# Side-chain replacements in a nanobody against a GYD domain protein

The starting design is a 122-residue nanobody (VHH) that sits along a helix of its target, a GYD domain-containing protein from a Verrucomicrobiota bacterium. All structures and binding effects here are computed, not measured.

Target: MPTFIMLTKIAPSFTRELLTVEELGREIGVRVRAHCPSVKWTAHYAILGPYDFMDIFEAKDQAEASEVALITSTVGGATTETWGGLPYEKFVEVAKDAAKP

Starting design: QVQLVESGGGLVQAGGSLRLSCAASGSISSNYLRGWYRQAPGKQRELVAVISDSGASAYADSVEGRSTISSDNAKNTVYLQLSSLKPEDTAVYYCNAQPALGFGGFDNNDYWGQGTQVTVSS

Predicted complex (target, then binder):
Amino acid sequence: MPTFIMLTKIAPSFTRELLTVEELGREIGVRVRAHCPSVKWTAHYAILGPYDFMDIFEAKDQAEASEVALITSTVGGATTETWGGLPYEKFVEVAKDAAKP
Amino acid sequence: QVQLVESGGGLVQAGGSLRLSCAASGSISSNYLRGWYRQAPGKQRELVAVISDSGASAYADSVEGRSTISSDNAKNTVYLQLSSLKPEDTAVYYCNAQPALGFGGFDNNDYWGQGTQVTVSS
């Protein structure tokens, strides 16, 4: 399955409502499991910089990955940026093929 | 080091009901989701229902309206009530506990039960 990297920025209003990131994670997790059945969550980090969290997951296709991003945005009032990822070994295979005459 | 043990499976006629139980032998973080999955022969394991520590729940489309997931935190046990059972519901049912998207801690272990057989006769 294709790999996706999602960066999440929590809305400023989130802290005023005294919501916890744990509650956000539980709500997102419940909805992703029900609506995005192919998703396999492989990494989750709180990160330094302009975004608050980075997640790596596998999904069936771009539509399923988009639904993960929409759930995340809806639940947390968050903004997300999602990248397609290609494992390095797969990238090397593609690069070798592209080099062929 | 958590063990999950399912009970309540068995043979039931179509239209009938069952209540599955999943007891945990150790402490599970509140950042874990508890869930039920099922696997029919020759098919991939699929979600049936999932519940959070706060009681938020969701269901697969195939069982929505015919199932209820609930928890008894004092007994460290999660239940799945299945009703209006169909032959298509025949499967091994597994309970699990897995981190909700990882917002809670360093422990990302998944825990699975051994499975309990549910057979629905026509």

Numbering is sequential along each chain, not by an antibody scheme. CDR1 and CDR2 gather around target Arg26 and Val30, while framework Leu47 meets target Arg33 and Ala34. CDR3 hydrogen-bonds to target Arg33 and His44 and lays its Phe103 against target Val21 and Gly25. Each mutant is made from, and compared with, the incumbent, the best design so far. Replacements are always in the binder.

## Ala58→Met

Ala58→Met is predicted to impair binding severely. The CDR2 alanine rests on target Val30, whereas the mutant has no reliable placement on the target. The site probably lacks room for a long side chain.

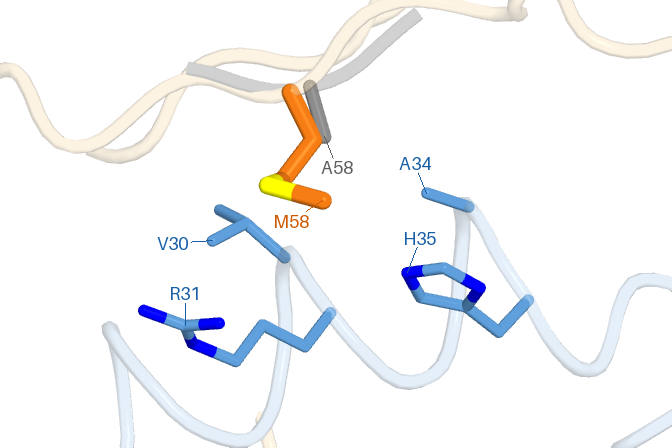
Ala58→Met beside target Val30, Arg31, Ala34 and His35, with the old side chain gray, the new one orange and target residues blue. Here and below, any dashes link polar atoms that lie close in one sampled model; only those that persist from model to model count as bonds in the text.

## Gln98→Val + Gly104→Val

With Gln98→Val + Gly104→Val, computed binding goes down. In CDR3, Gln98 hydrogen-bonds to target Arg33, and Gly104 has no lasting contact. Valine cannot make that side-chain bond and restricts a loop more than glycine does, but the mutant's pose is uncertain and neither replacement can be singled out.

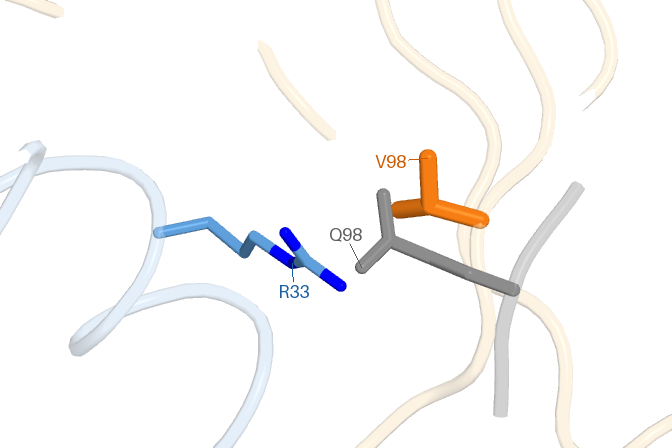
Gln98→Val beside target Arg33.

## Ser52→Gln + Ser57→Tyr

Ser52→Gln + Ser57→Tyr is expected to hurt badly. In CDR2, Ser52 lies against target Arg26 and Ser57 grazes target Val30. No convincing complex emerges with the larger residues, which may crowd the helix.

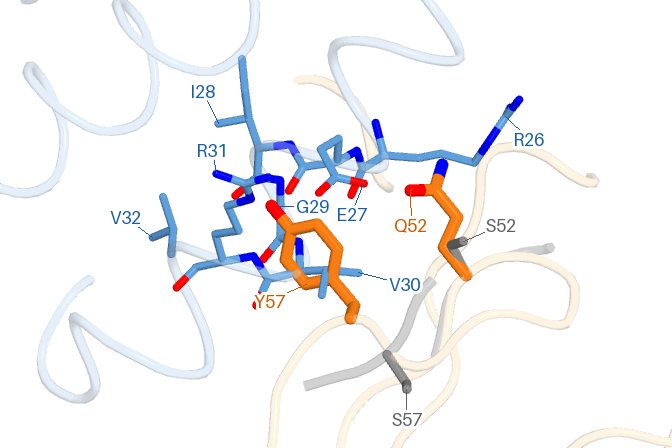
Ser52→Gln + Ser57→Tyr laid onto the earlier design's pose, along target Arg26 to Val32.

## Ala100→Met + Phe106→Tyr

Ala100→Met + Phe106→Tyr is predicted to improve binding, and this mutant becomes the incumbent. In CDR3, Met100 keeps alanine's contact with target Arg26, while neither ring at 106 engages the target steadily.

Elsewhere, binder Asp53 gains a salt bridge to target Arg26 and binder Ala56 meets target Glu27, although binder Asn31 loses its hydrogen bond to that arginine. The benefit may come indirectly, from a better-seated CDR2.

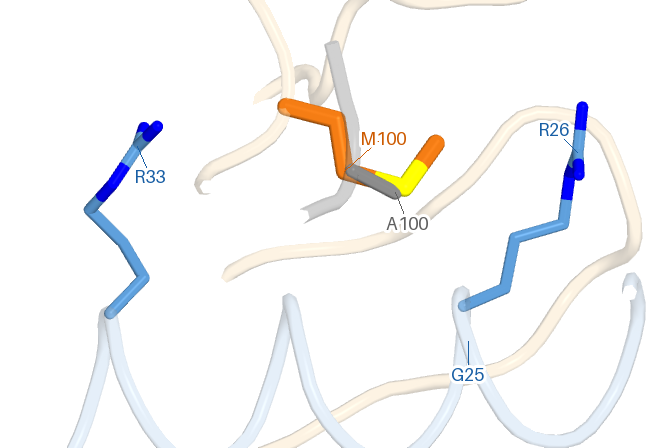
Ala100→Met with target Gly25, Arg26 and Arg33.

## Gln98→Val

With Gln98→Val alone, predicted affinity is higher, and the replacement is carried forward. Valine still touches target Arg33, but the hydrogen bonds from binder Gln98 and the Pro99 backbone give way to ones from binder Tyr37 and Asn96. Binder Phe103 also reaches target Ile10.

The shorter side chain may free the arginine to take other partners. This casts suspicion on Gly104→Val in the earlier pair, though the background has since changed.

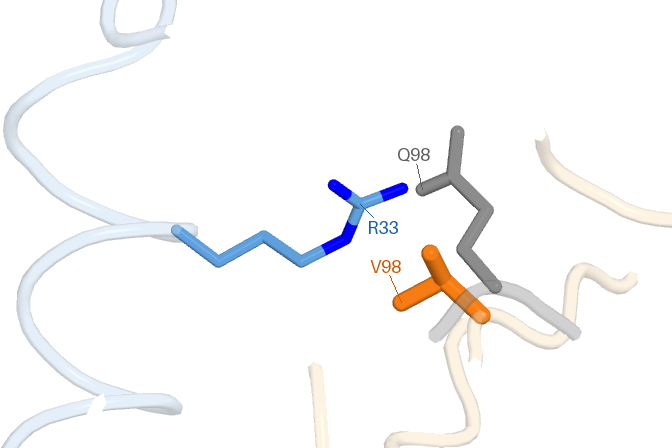
Gln98→Val next to target Arg33.

## Val98→Met + Gly105→Leu

Computed binding drops sharply with Val98→Met + Gly105→Leu. Met98 stays on target Arg33, and Leu105 only brushes target Trp41, as glycine does. Binder Asn96 loses its bond to target Arg33, and binder Phe103 leaves target Ile10, suggesting that the added bulk distorts CDR3.

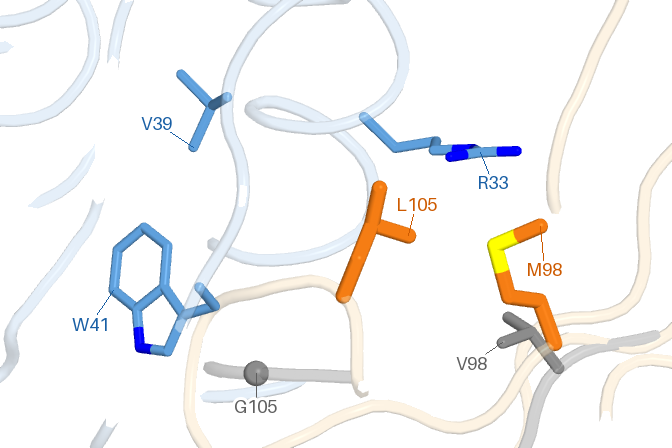
Val98→Met + Gly105→Leu near target Arg33, Val39 and Trp41, with the old binder laid onto the new pose.

## Ser52→Phe + Met100→Glu

Ser52→Phe + Met100→Glu is predicted to be very harmful. Both original residues lean on target Arg26, and the mutant cannot be placed with confidence. Glutamate could in principle pair with arginine, but a ring at 52 may not fit, or methionine's nonpolar surface may be missed.

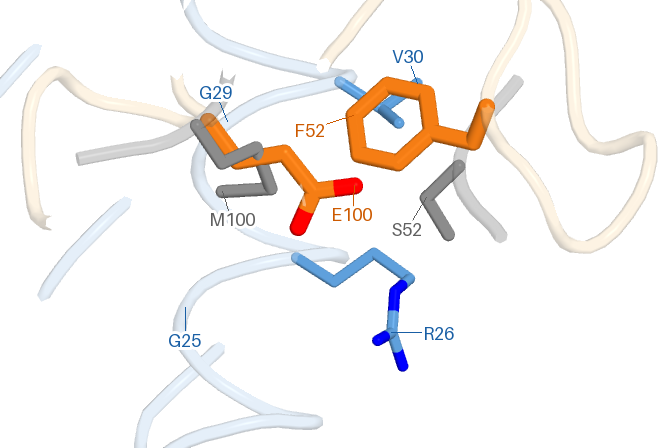
Ser52→Phe + Met100→Glu with target Gly25, Arg26, Gly29 and Val30.

## Ala56→Val + Tyr106→Arg

Predicted affinity is much lower for Ala56→Val + Tyr106→Arg. In the current incumbent, Tyr106 lies across target Gly29, Val32, Arg33 and Trp41, a patch that seems to suit a flat ring. Arg106 finds no stable partner. In CDR2, Val56 keeps target Glu27 but trades Arg26 for Val30. The nanobody shifts, and its Tyr37 and Asn96 release target Arg33.

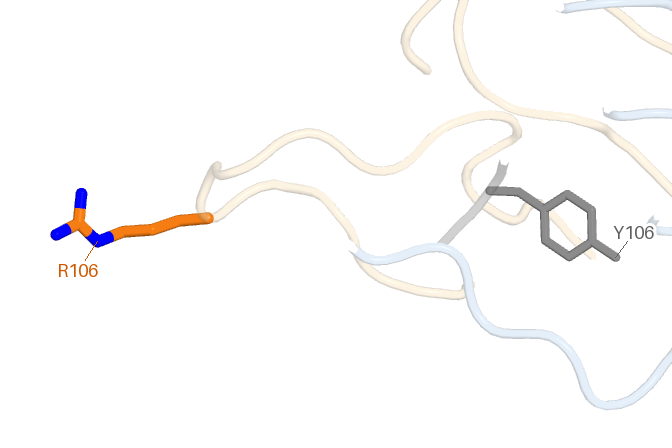
Tyr106→Arg, with the old binder laid onto the new pose and no target residue near enough to draw.

## Gly104→Phe + Tyr106→Phe

Gly104→Phe + Tyr106→Phe is expected to hurt. Where glycine only skims the surface, Phe104 presses on target Gly25, Trp41, His44 and Asp55. Phe106 keeps target Val32 and Arg33 but loses Gly29 and Trp41. The new contacts may not repay the loss of tyrosine's hydroxyl or glycine's flexibility.

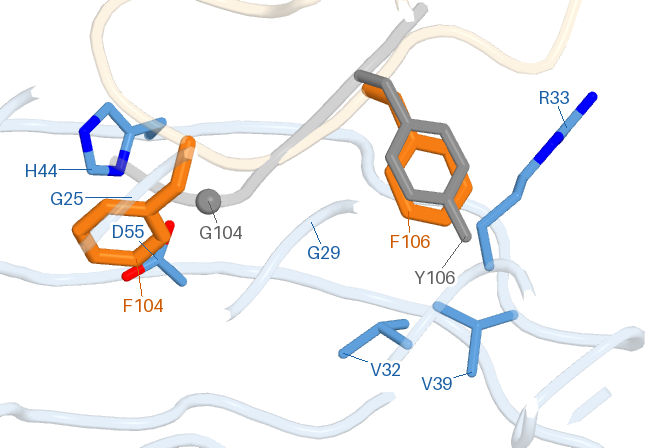
Gly104→Phe + Tyr106→Phe among target Gly25, Gly29, Val32, Arg33, His44 and Asp55.

## Phe103→Arg

Phe103→Arg is predicted to impair binding greatly. The incumbent's CDR3 ring nestles among target Ile10, Val21, Leu24, Gly25, Ile28 and Phe53. Arginine makes no lasting contact and the pose moves, probably because burying a charge in this hydrophobic pocket is costly.

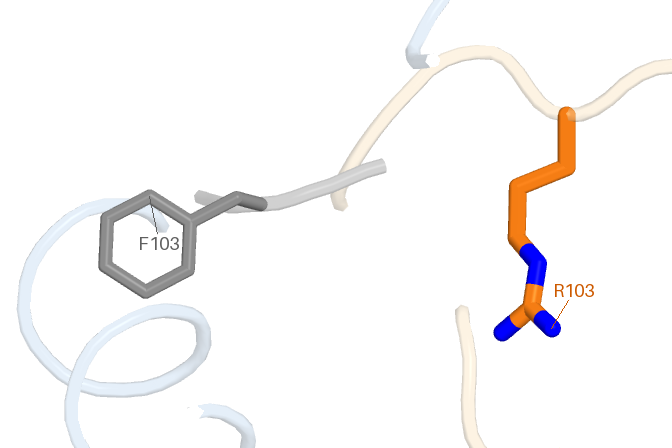
Phe103→Arg, with the old binder overlaid on the new pose and no target residue within drawing range.

## Ser54→Trp + Ala56→Met

With Ser54→Trp + Ala56→Met, computed binding falls steeply. Trp54 covers target Glu23 and Arg26, where serine hardly reaches the arginine, and Met56 keeps target Glu27 but not Arg26. Binder Phe103 loses target Ile10 and Leu24, so bulk in CDR2 may lever CDR3 partly out of its pocket.

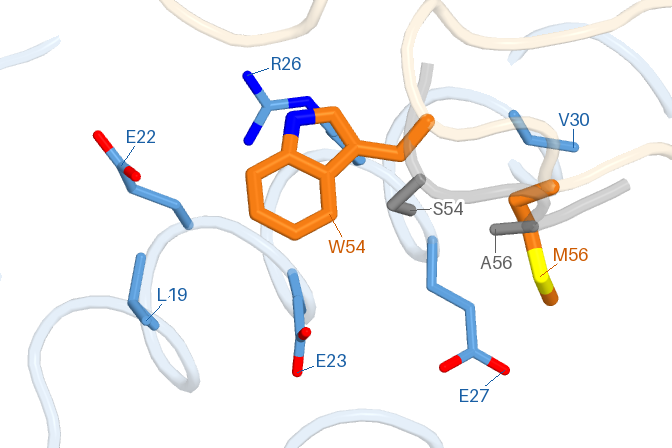
Ser54→Trp + Ala56→Met near target Glu22, Glu23, Arg26, Glu27 and Val30.

## Asn31→Arg + Tyr59→Met

Asn31→Arg + Tyr59→Met is expected to help, and both replacements join the incumbent. In CDR1, Asn31 had regained its hydrogen bond to target Arg26. The new arginine instead lies along that residue and forms a salt bridge with target Glu22. Binder Ser54 also gains a hydrogen bond to target Glu23.

In CDR2, Met59 gives up tyrosine's faint contact with target Ala34 and His35. Charge pairing is a plausible source of the gain, but neither replacement is tested alone.

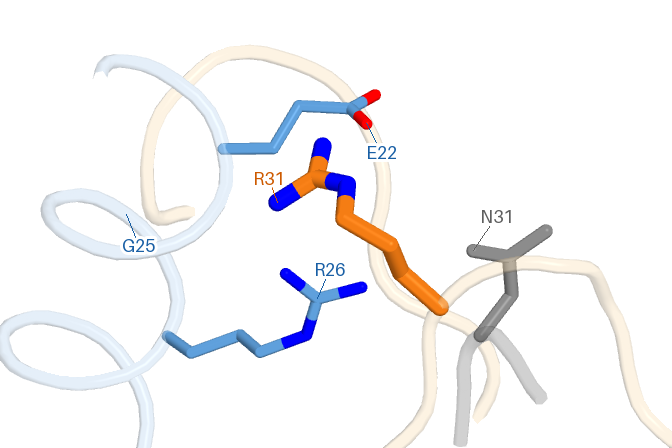
Asn31→Arg with target Glu22, Gly25 and Arg26.

## Leu33→Glu + Asn96→Leu

Predicted affinity is lower with Leu33→Glu + Asn96→Leu. Binder Leu33, in CDR1, rests on target Gly29 and Arg33. Glutamate forms a salt bridge with that arginine, but Leu96 cannot keep asparagine's hydrogen bond to it, and the bond from binder Tyr37 disappears as the pose shifts. The new charge pair apparently does not make up for the disrupted network.

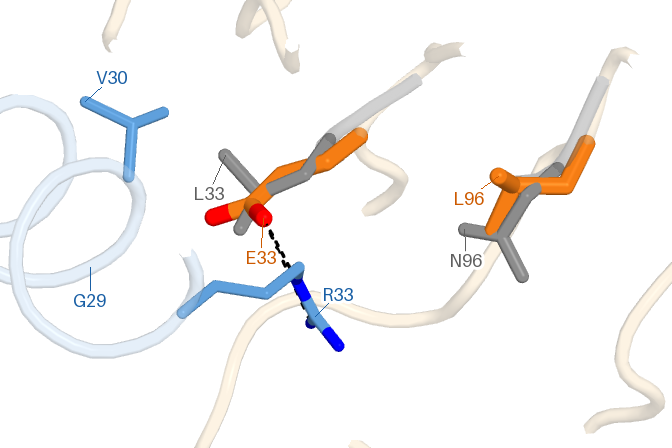
Leu33→Glu + Asn96→Leu beside target Gly29, Val30 and Arg33.

## Ala58→Pro + Asp110→Asn

Ala58→Pro + Asp110→Asn is predicted to be strongly harmful. Pro58 retains target Val30 and adds Ala34, while in CDR3, Asn110 reduces a salt bridge with target Arg33 to a hydrogen bond. CDR2 contacts rearrange, with Ser52 leaving target Arg26 and Ser54 releasing target Glu23. Lost charge, proline's rigid backbone or both could be responsible.

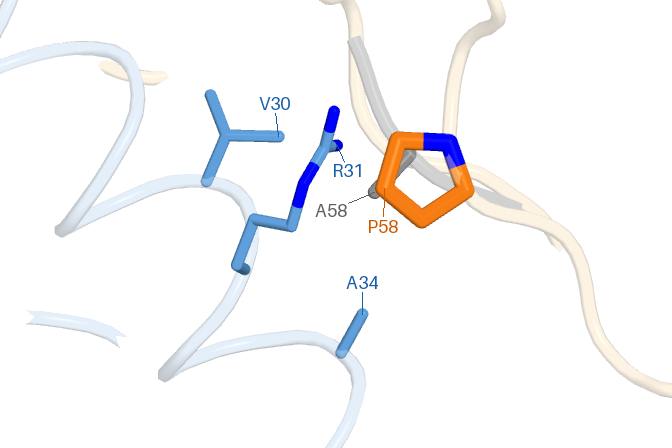
Ala58→Pro with target Val30, Arg31 and Ala34.

## Leu101→Arg

Leu101→Arg is predicted to be harmless but brings no clear gain, so the incumbent keeps leucine. Either side chain rests on target His44, suggesting that this CDR3 position is exposed enough to tolerate a charge.

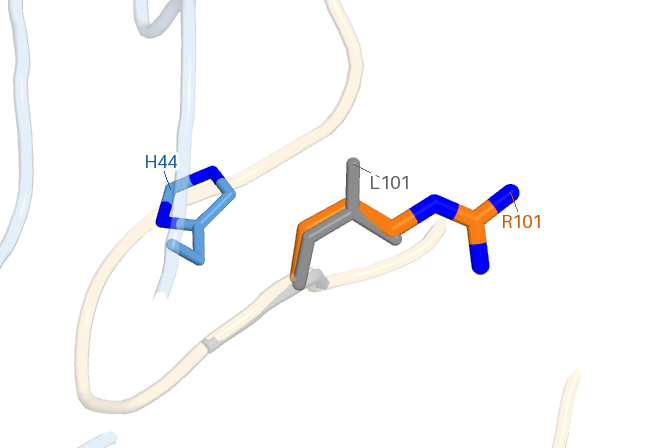
Leu101→Arg beside target His44.

## Phe103→Val

Computed binding goes far down with Phe103→Val. Phenylalanine fills the pocket around target Ile10, Leu24 and Phe53, whereas valine merely grazes target Thr42 and Ala43. The nanobody moves, and its Arg31 loses the salt bridge to target Glu22. Hydrophobic character alone seems insufficient without the ring's size and shape.

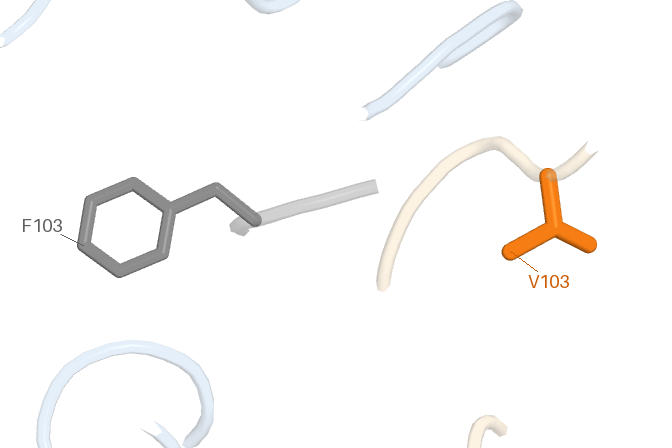
Phe103→Val, with the old binder superposed on the new pose and no target residue close enough to show.

## Ala56→Lys

Ala56→Lys is expected to hurt considerably. Alanine simply touches target Glu27, while lysine forms a salt bridge with it and reaches target Glu23 and Arg26. The pose shifts, however, and binder Arg31 parts from target Glu22 and Arg26. The long side chain appears to gain its charge pair at the expense of the overall fit.

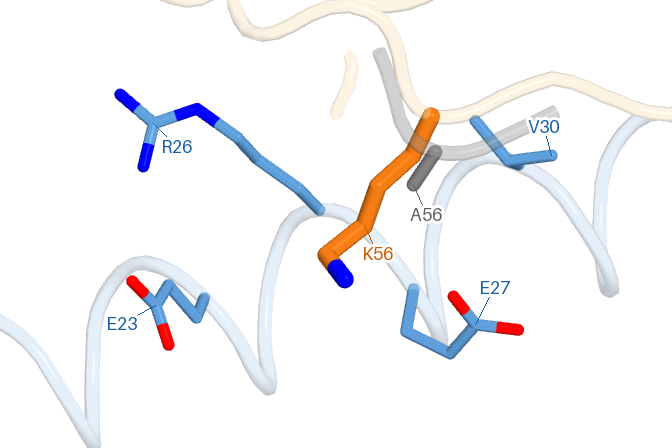
Ala56→Lys among target Glu23, Arg26, Glu27 and Val30.

## Asn31→Arg + Tyr59→Met + Gln98→Val + Ala100→Met + Phe106→Tyr

The best design overall carries these five replacements. Its interface is modelled with confidence, and its predicted binding is far better than that of the starting design.

Final design: QVQLVESGGGLVQAGGSLRLSCAASGSISSRYLRGWYRQAPGKQRELVAVISDSGASAMADSVEGRSTISSDNAKNTVYLQLSSLKPEDTAVYYCNAVPMLGFGGYDNNDYWGQGTQVTVSS

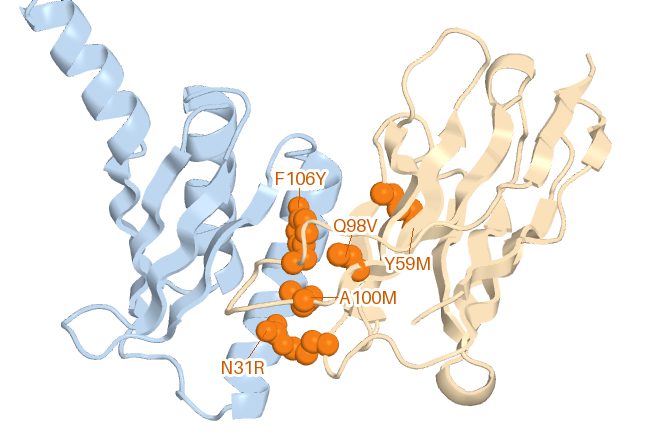
The whole final complex, with the target pale blue, the binder pale orange and side chains that differ from the start as orange spheres.

## What this target wants from a binder

The predictions favor phenylalanine at binder position 103, filling the hydrophobic pocket beside the helix, and tyrosine at 106, against target Val32, Arg33 and Trp41. They favor polar partners for target Arg33, supplied by binder Tyr37, Asn96 and Asp110, with a compact valine at 98. Target Arg26 is met by binder Asp53 and Met100, and target Glu22 by binder Arg31. The preferences at 98 and 103 rest on single replacements, while these others are inferred from paired replacements or contacts.

Binder position 101 accepts leucine or arginine, but the predictions favor small CDR2 residues facing the helix: alanine at 56 and 58 and, less certainly, serine at 52 and 54. They argue against bulk there, against removing the rings at 103 and 106, and against new salt bridges that displace existing interactions.